The target was a putative two-component response regulator protein from Rhodospirillales.

Target sequence: MKRESTGRRVLVIEDEMMVAMGLEMALEDAGYDVVGPFGRLDQALDAACNERMDVALLDVNVRGEDIFPVADILAARGIPYVFLTGYGRDILPARFGSGRILSKPFQAIQLVAAVRELTA

Starting nanobody, numbered sequentially along the chain: EVQLVESGGGLVQPGGSLRLSCAASGSIFSRAIFAWYRQAPGKGRELVAGIDSDSDAEYADSVKGRFTISRDNAKNTLYLQMNSLRPEDTAVYYCAFRFYDEYPSRWYKYWGQGTLVTVSS

A model of the two together, with the target as the first chain:
């Protein structure tokens, strides 16, 4: 069994379908259960409020809208998250200045490593 | 209970075309997202194409311009039209179906059993 389930659930918010499904595949291969992927802000808000998860991967921009209200909900729930961004840290509001970032483009290995660090 | 059955695979010469079908049993659903994956012998899975509930399609770079994903809601069938086939497209092709149940916000995922496509002289 060997790449057995970790028992950990990962929320994925990403509006580009192929990127989202690629993230899903990488996480599943590493033994994680994926919540989503979701590609719209309303779906992301609903999931952040109502789904169980251990960690979240949040694209900073979802169809032209900022992810930050979703991050606020997750922070209030004590759920760790990583911002996925092509623009670096400078686009983050000050309240997320210490937030974890994974810069696009990234490899599946980098993604899984970030998730493992946050679920360890 | 949902079952997915792929068909349409076979042997074709380079430059040829095939159309894969994926028939779903049971109700298929305004919020379903479908995808085609493939796995070549001895290699990992590769995401080929996806189509969301609004019929917006996206493709892997390796197949853009050659493959077209589509859905026929009247027949509950997903298609992959594959044109200009190359030997490197040889793989077992799988369809996958994702269903979002907004109450209680749960995703369901189902896989087909695969259909073999061989592209060779």
């Amino acid at each position: 069994m060997k790449r057995e389930s970790t028992g950990r659930r990962v929320l994925v918010i990403e509006d580009e379908m192929m990127v989202a499904m690629g993230l899903e595949m990488a996480l599943e291969d590493a033994g994680y259960d994926v919540v989503g992927p979701f590609g719209r802000l309303d779906q992301a808000l609903d999931a952040a409020c109502n789904e169980r998860m251990d960690v979240a991967l949040l694209d900073v921009n979802v169809r032209g809208e900022d992810i930050f209200p979703v991050a606020d909900i997750l922070a209030a729930r004590g759920i760790p998250y990583v911002f996925l961004t092509g623009y670096g840290r400078d686009i983050l509001p000050a309240r997320f200045g210490s937030g974890r970032i994974l810069s696009k483009p990234f490899q599946a290995i980098q993604l899984v490593a970030a998730v493992r660090e946050l679920t360890a | 209970e949902v079952q997915l059955v792929e068909s349409g695979g076979g042997l074709v010469q380079p430059g040829g075309s095939l159309r894969l079908s994926c028939a779903a049993s049971g109700s298929i659903f305004s919020r379903a997202i479908f995808a085609w994956y493939r796995q070549a012998p001895g290699k990992g899975r590769e995401l080929v194409a996806g189509i969301d509930s609004d019929s917006d399609a996206e493709y892997a770079d390796s197949v853009k311009g050659r493959f077209t994903i589509s859905r026929d809601n009247a027949k509950n069938t997903l298609y992959l039209q594959m044109n200009s086939l190359r030997p490197e497209d040889t793989a077992v092709y799988y369809c996958a179906f994702r269903f979002y149940d907004e109450y209680p916000s749960r995703w369901y995922k189902y896989w087909g059993q695969g259909t073999l496509v061989t592209v060779s002289s």

All structures and binding outcomes here came from computation, and none was measured experimentally.

## Round 1

P104L, in the nanobody's CDR3, was predicted to bind better than the start and was carried forward. The proline had only grazed the target's Glu51, and the leucine made no lasting contact. Nearby, the binder's Glu102 gained a salt bridge to the target's Arg40, so the benefit may have been indirect, with loss of the rigid proline letting the loop settle differently.

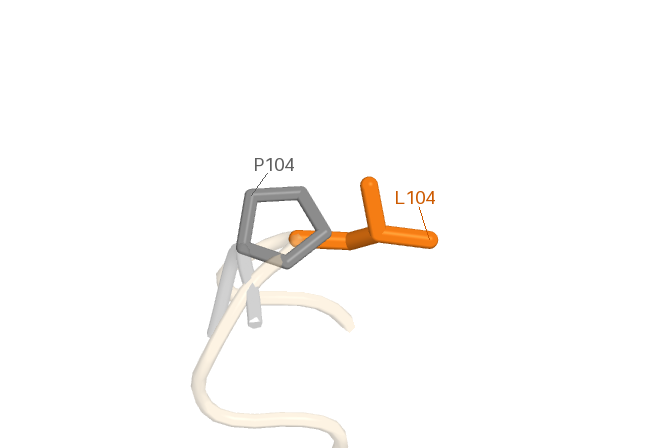
P104L, with the old side chain gray and the new one orange; target residues, blue in the close-ups, are too distant to appear here. Throughout, dashed lines are the polar contacts of just the one model drawn; the text follows the consensus of the predictions, so the two can differ.

## Round 2

G50I/Y59H/W107F/K109N scored far below the best design so far and gave no reliable model of the complex. In CDR3, Trp107 had lain against the target's Gly36 and Pro37 and hydrogen-bonded to their backbone, while Lys109 had paired with its Glu24 and Glu28. Phenylalanine lacks a side-chain donor and asparagine lacks the charge, though the two CDR2 mutations could also have contributed.

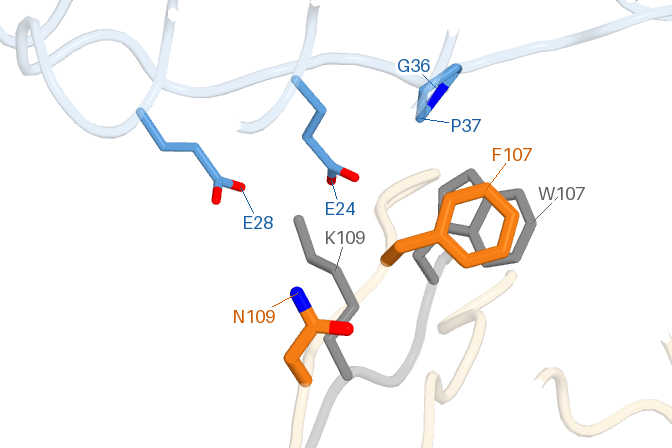
W107F and K109N with target Glu24, Glu28, Gly36 and Pro37.

## Round 3

The predicted effect of G50A/D56R/R98Y/Y100L was negative. Ala50 added packing against the target's Met17 and Met21, but Arg56 came near its like-charged Arg63. In CDR3, Tyr98 replaced arginine's salt bridge to target Glu24 with a hydrogen bond and packing, and Leu100 only brushed target Phe38, where tyrosine had rested. Any of these last three changes might have outweighed the gains.

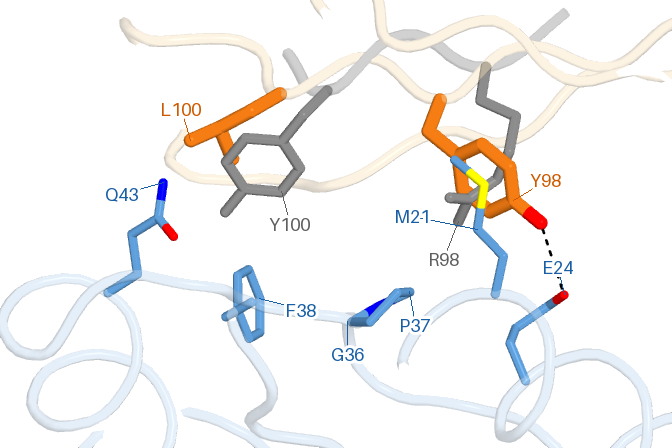
R98Y and Y100L with target Met21, Glu24, Gly36, Pro37, Phe38 and Gln43.

## Round 4

I51F, in CDR2, was computed to be unfavorable. Both side chains only skimmed the target's Met17. Elsewhere, binder Ile33 and Lys109 gained packing, but Ala35 lost its contact with target Met21 and Glu102 its salt bridge. The larger ring probably acted by shifting its neighbors.

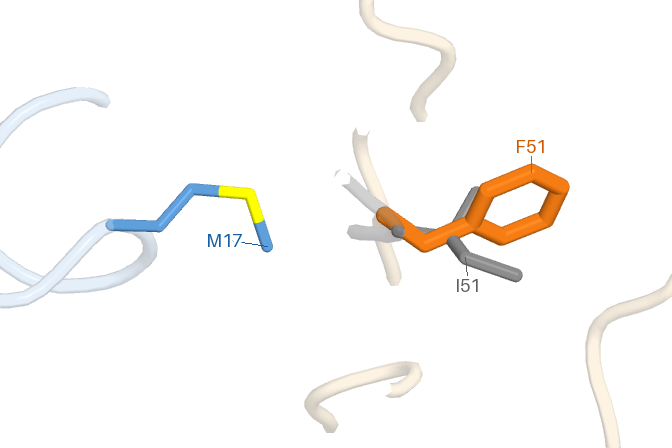
I51F beside target Met17.

## Round 5

Y59I left predicted binding about the same and was not kept. Tyrosine and isoleucine alike made only glancing contact with the target's Met18, suggesting that this CDR2 position lay at the rim and did not need an aromatic ring.

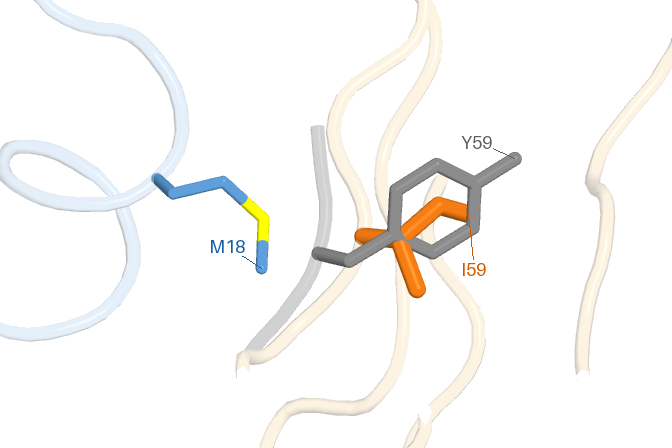
Y59I beside target Met18.

## Round 6

D52N/Y100P/E102K/W107Y was expected to hurt. Lys102 exchanged the salt bridge to the target's Arg40 for one to its Glu51 and leaned on its Phe38, from which Pro100 had largely withdrawn. Tyr107 still covered target Gly36, but lost tryptophan's packing with Pro37 and its backbone hydrogen bonds. Asn52 stayed peripheral. The weaker hold on the target's loop was a plausible cause.

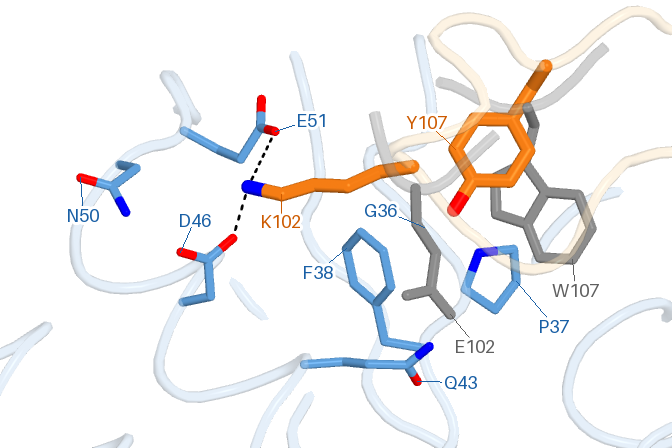
W107Y and E102K with target Gly36, Pro37, Phe38, Gln43, Asp46, Asn50 and Glu51.

## Round 7

G50I/E58V/Y59L/R98N was predicted to bind much worse, with no trustworthy placement on the target. Glu58, in CDR2, had lain along the target's Met17 and Met18 and hydrogen-bonded to the Met18 backbone, which a valine side chain cannot do. Asn98 lacked arginine's reach and charge for target Glu24. Two polar anchors were thus removed together, and neither could be singled out from the other mutations.

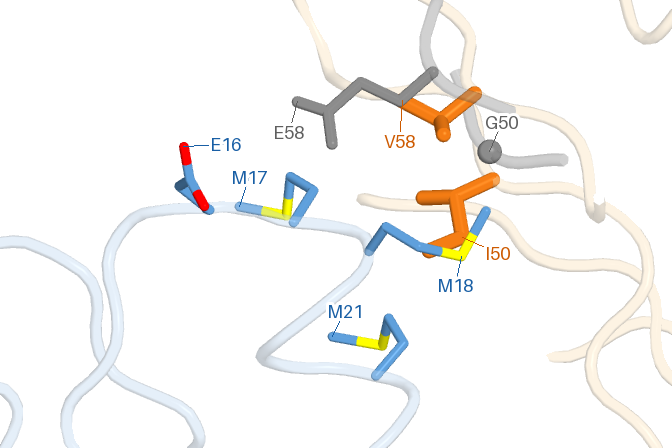
G50I and E58V with target Glu16, Met17, Met18 and Met21.

## Round 8

G50F/Y59F scored level with the best design so far and was set aside. Phe50 nestled against the target's Met17, Met18 and Met21, which glycine had hardly reached, while Phe59 remained marginal. However, binder Glu58 lost its hydrogen bond and its Met17 packing, and Ala35 left Met21. The methionines evidently could accommodate a ring, but its contacts seemed to displace others.

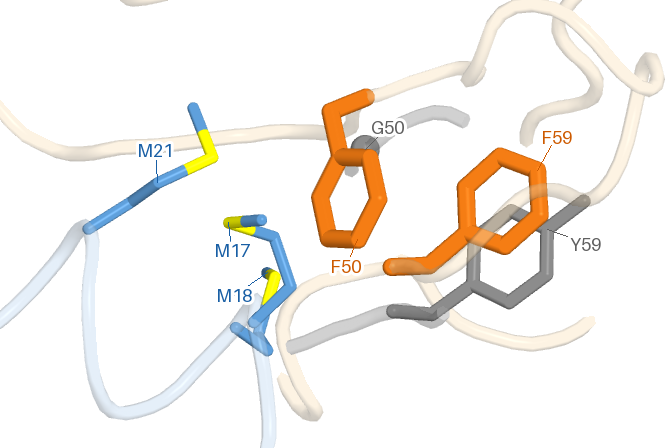
G50F and Y59F with target Met17, Met18 and Met21.

## Round 9

Y100F/E102K was computed to be unfavorable. Phe100 lay against the target's Phe38 as tyrosine had, while Lys102 gave up the Arg40 salt bridge and found no steady partner. That was the visible loss, although the missing tyrosine hydroxyl could also have mattered.

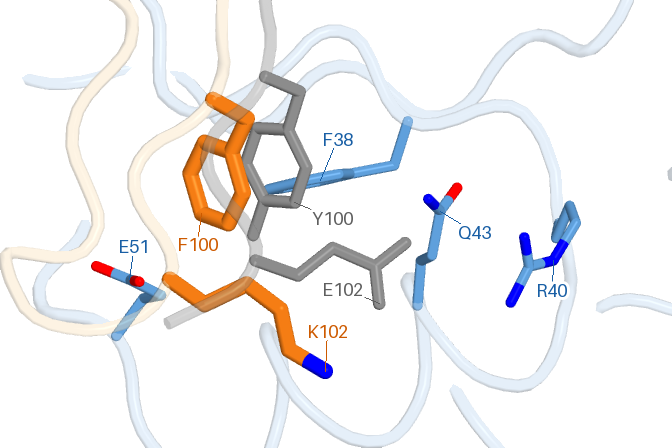
Y100F and E102K with target Phe38, Arg40, Gln43 and Glu51.

## Round 10

D52L/K109G had a strongly negative predicted effect, and the complex could not be modelled with confidence. Asp52 had scarcely met the target's Met17, whereas Lys109 had bridged its Glu24 and Glu28. Removing the positive charge from that acidic helix face was the likelier cause.

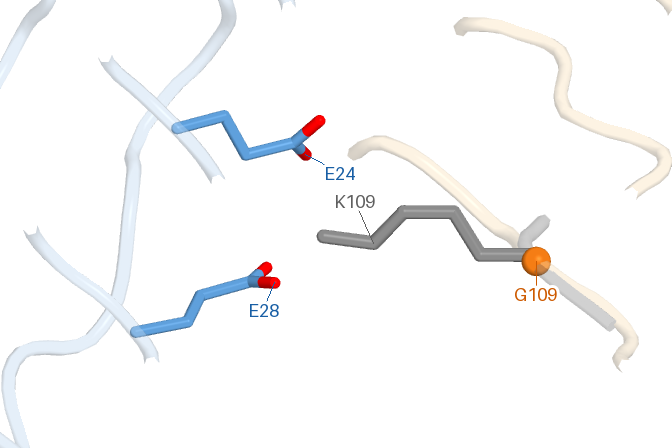
K109G, laid onto the earlier design's pose, with target Glu24 and Glu28.

## Round 11

S105A/W107Y was expected to help, and both mutations were kept. Ser105 had grazed the target's Glu51, and alanine made no steady contact. Tyr107 covered target Gly36 and Pro37, retaining a hydrogen bond to the Pro37 backbone. Binder Lys109 traded its Glu28 salt bridge for a hydrogen bond to the Gly36 backbone. Tyrosine fitted more fully than in round 6, so its value may have depended on the surrounding loop.

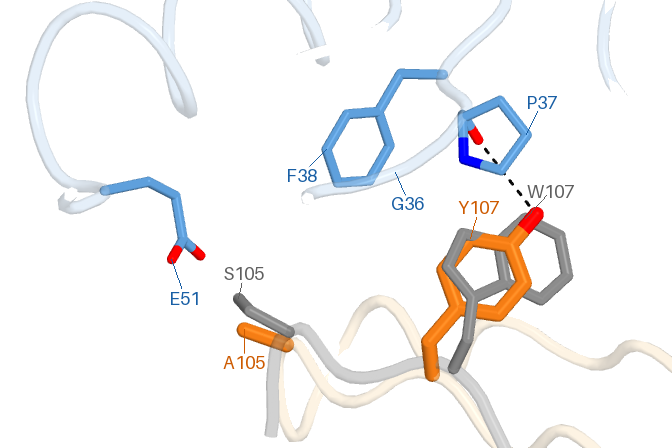
W107Y and S105A with target Gly36, Pro37, Phe38 and Glu51.

## Round 12

D52Y/D56N/Y107F/K109D scored far below the best design so far, and no dependable binding geometry emerged. The two CDR2 aspartates had been only in light contact with the target's Met17. Phe107 lacked the hydroxyl available for bonding to the target's backbone, and Asp109 put a negative charge where lysine had paired with target Glu24. Repulsion there was a likely contributor.

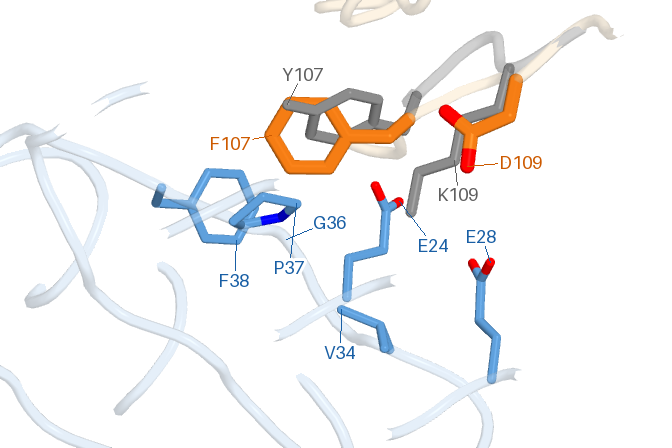
Y107F and K109D, laid onto the earlier design's pose, with target Glu24, Glu28, Val34, Gly36, Pro37 and Phe38.

## Round 13

Y59F/R98Y was predicted to bind far worse. Tyr98 rested on the target's Met21 but lost the salt bridge to its Glu24. Binder Tyr107 and Lys109 also lost their hydrogen bonds to the target's backbone, although Lys109 regained Glu28 and Tyr100 reached target Gln43. Since position 59 had tolerated change in rounds 5 and 8, the loss of arginine was the probable cause.

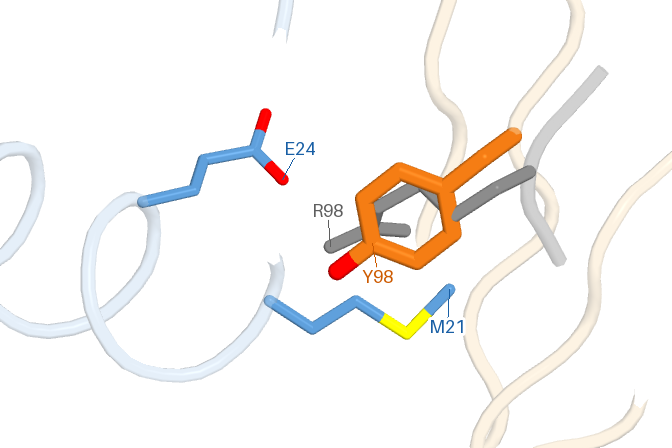
R98Y with target Met21 and Glu24.

## Round 14

F34L/E102R/R106G/Y108L was computed to be favorable and became the best design so far. Leu34, in CDR1, and Arg102 and Leu108, in CDR3, made no steady target contacts, and Gly106 just reached the target's Val34 and Gly36. The Arg40 salt bridge was gone, so it was not essential.

Elsewhere, the backbone of binder Leu104 bonded to target Arg9, Glu58 bonded to the backbone of target Met17, and Arg98 settled against target Met21. Binder Ile33 and Ala35 lost packing, and Tyr107 lost its hydrogen bond. A flexible glycine may have helped reseat CDR3, but no mutation could be credited alone.

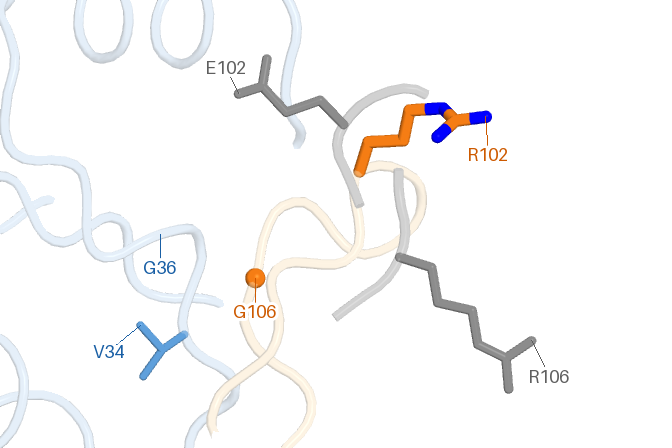
E102R and R106G with target Val34 and Gly36, the old binder laid onto the new pose.

## Round 15

I33M/R98H was expected to hurt badly. Met33, in CDR1, fitted against the target's Met17 and Met21 more closely than isoleucine had. His98, shorter than arginine and mostly uncharged, kept contact with Met21 but lost the salt bridge to target Glu24, and binder Leu104 lost its bond to target Arg9. Extra methionine packing apparently could not make up for these polar contacts.

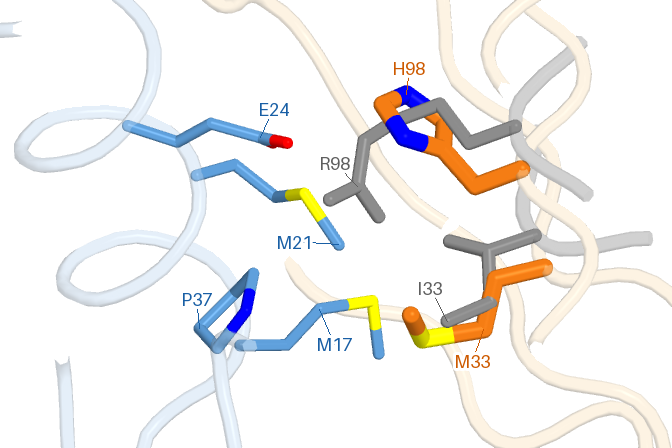
R98H and I33M with target Met17, Met21, Glu24 and Pro37.

## What the target wants

The best design overall came from round 14 and carried F34L/E102R/P104L/S105A/R106G/W107Y/Y108L. It was predicted to bind far better than the start, with a confidently modelled interface.

Final sequence: EVQLVESGGGLVQPGGSLRLSCAASGSIFSRAILAWYRQAPGKGRELVAGIDSDSDAEYADSVKGRFTISRDNAKNTLYLQMNSLRPEDTAVYYCAFRFYDRYLAGYLKYWGQGTLVTVSS

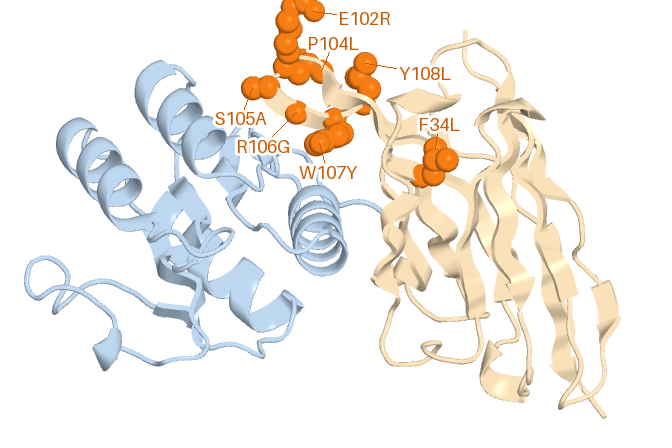
The final complex, with the target pale blue, the binder pale orange and the mutated side chains as orange spheres.

The predictions favored long, positive side chains at binder positions 98 and 109. Arg98 paired with the target's Glu24, and Lys109 with its Glu24 and Glu28. Every variant replacing either one scored lower, though each carried other mutations too.

The target's helical methionines were covered by the binder's framework residues, with Tyr37 on Met25 and Leu47 on Met18 and Met21; neither was varied. Binder Glu58 added packing and backbone hydrogen bonds at Met17 and Met18.

Along the target's loop, the favored designs placed tyrosine at 100 against Phe38, and tyrosine or tryptophan at 107 over Gly36 and Pro37. In the final model, Ala105 lay against target Glu51, and the backbones of Leu104 and Ala105 bonded to target Arg9 and Gly36, respectively.

The predictions argued against a neutral or acidic residue at 98 or 109, phenylalanine at 51 and, less certainly, a nonaromatic residue at 100. Added bulk against the methionines brought no net gain in the combinations tried. They favored keeping the charged and aromatic anchors while varying the CDR3 residues between them.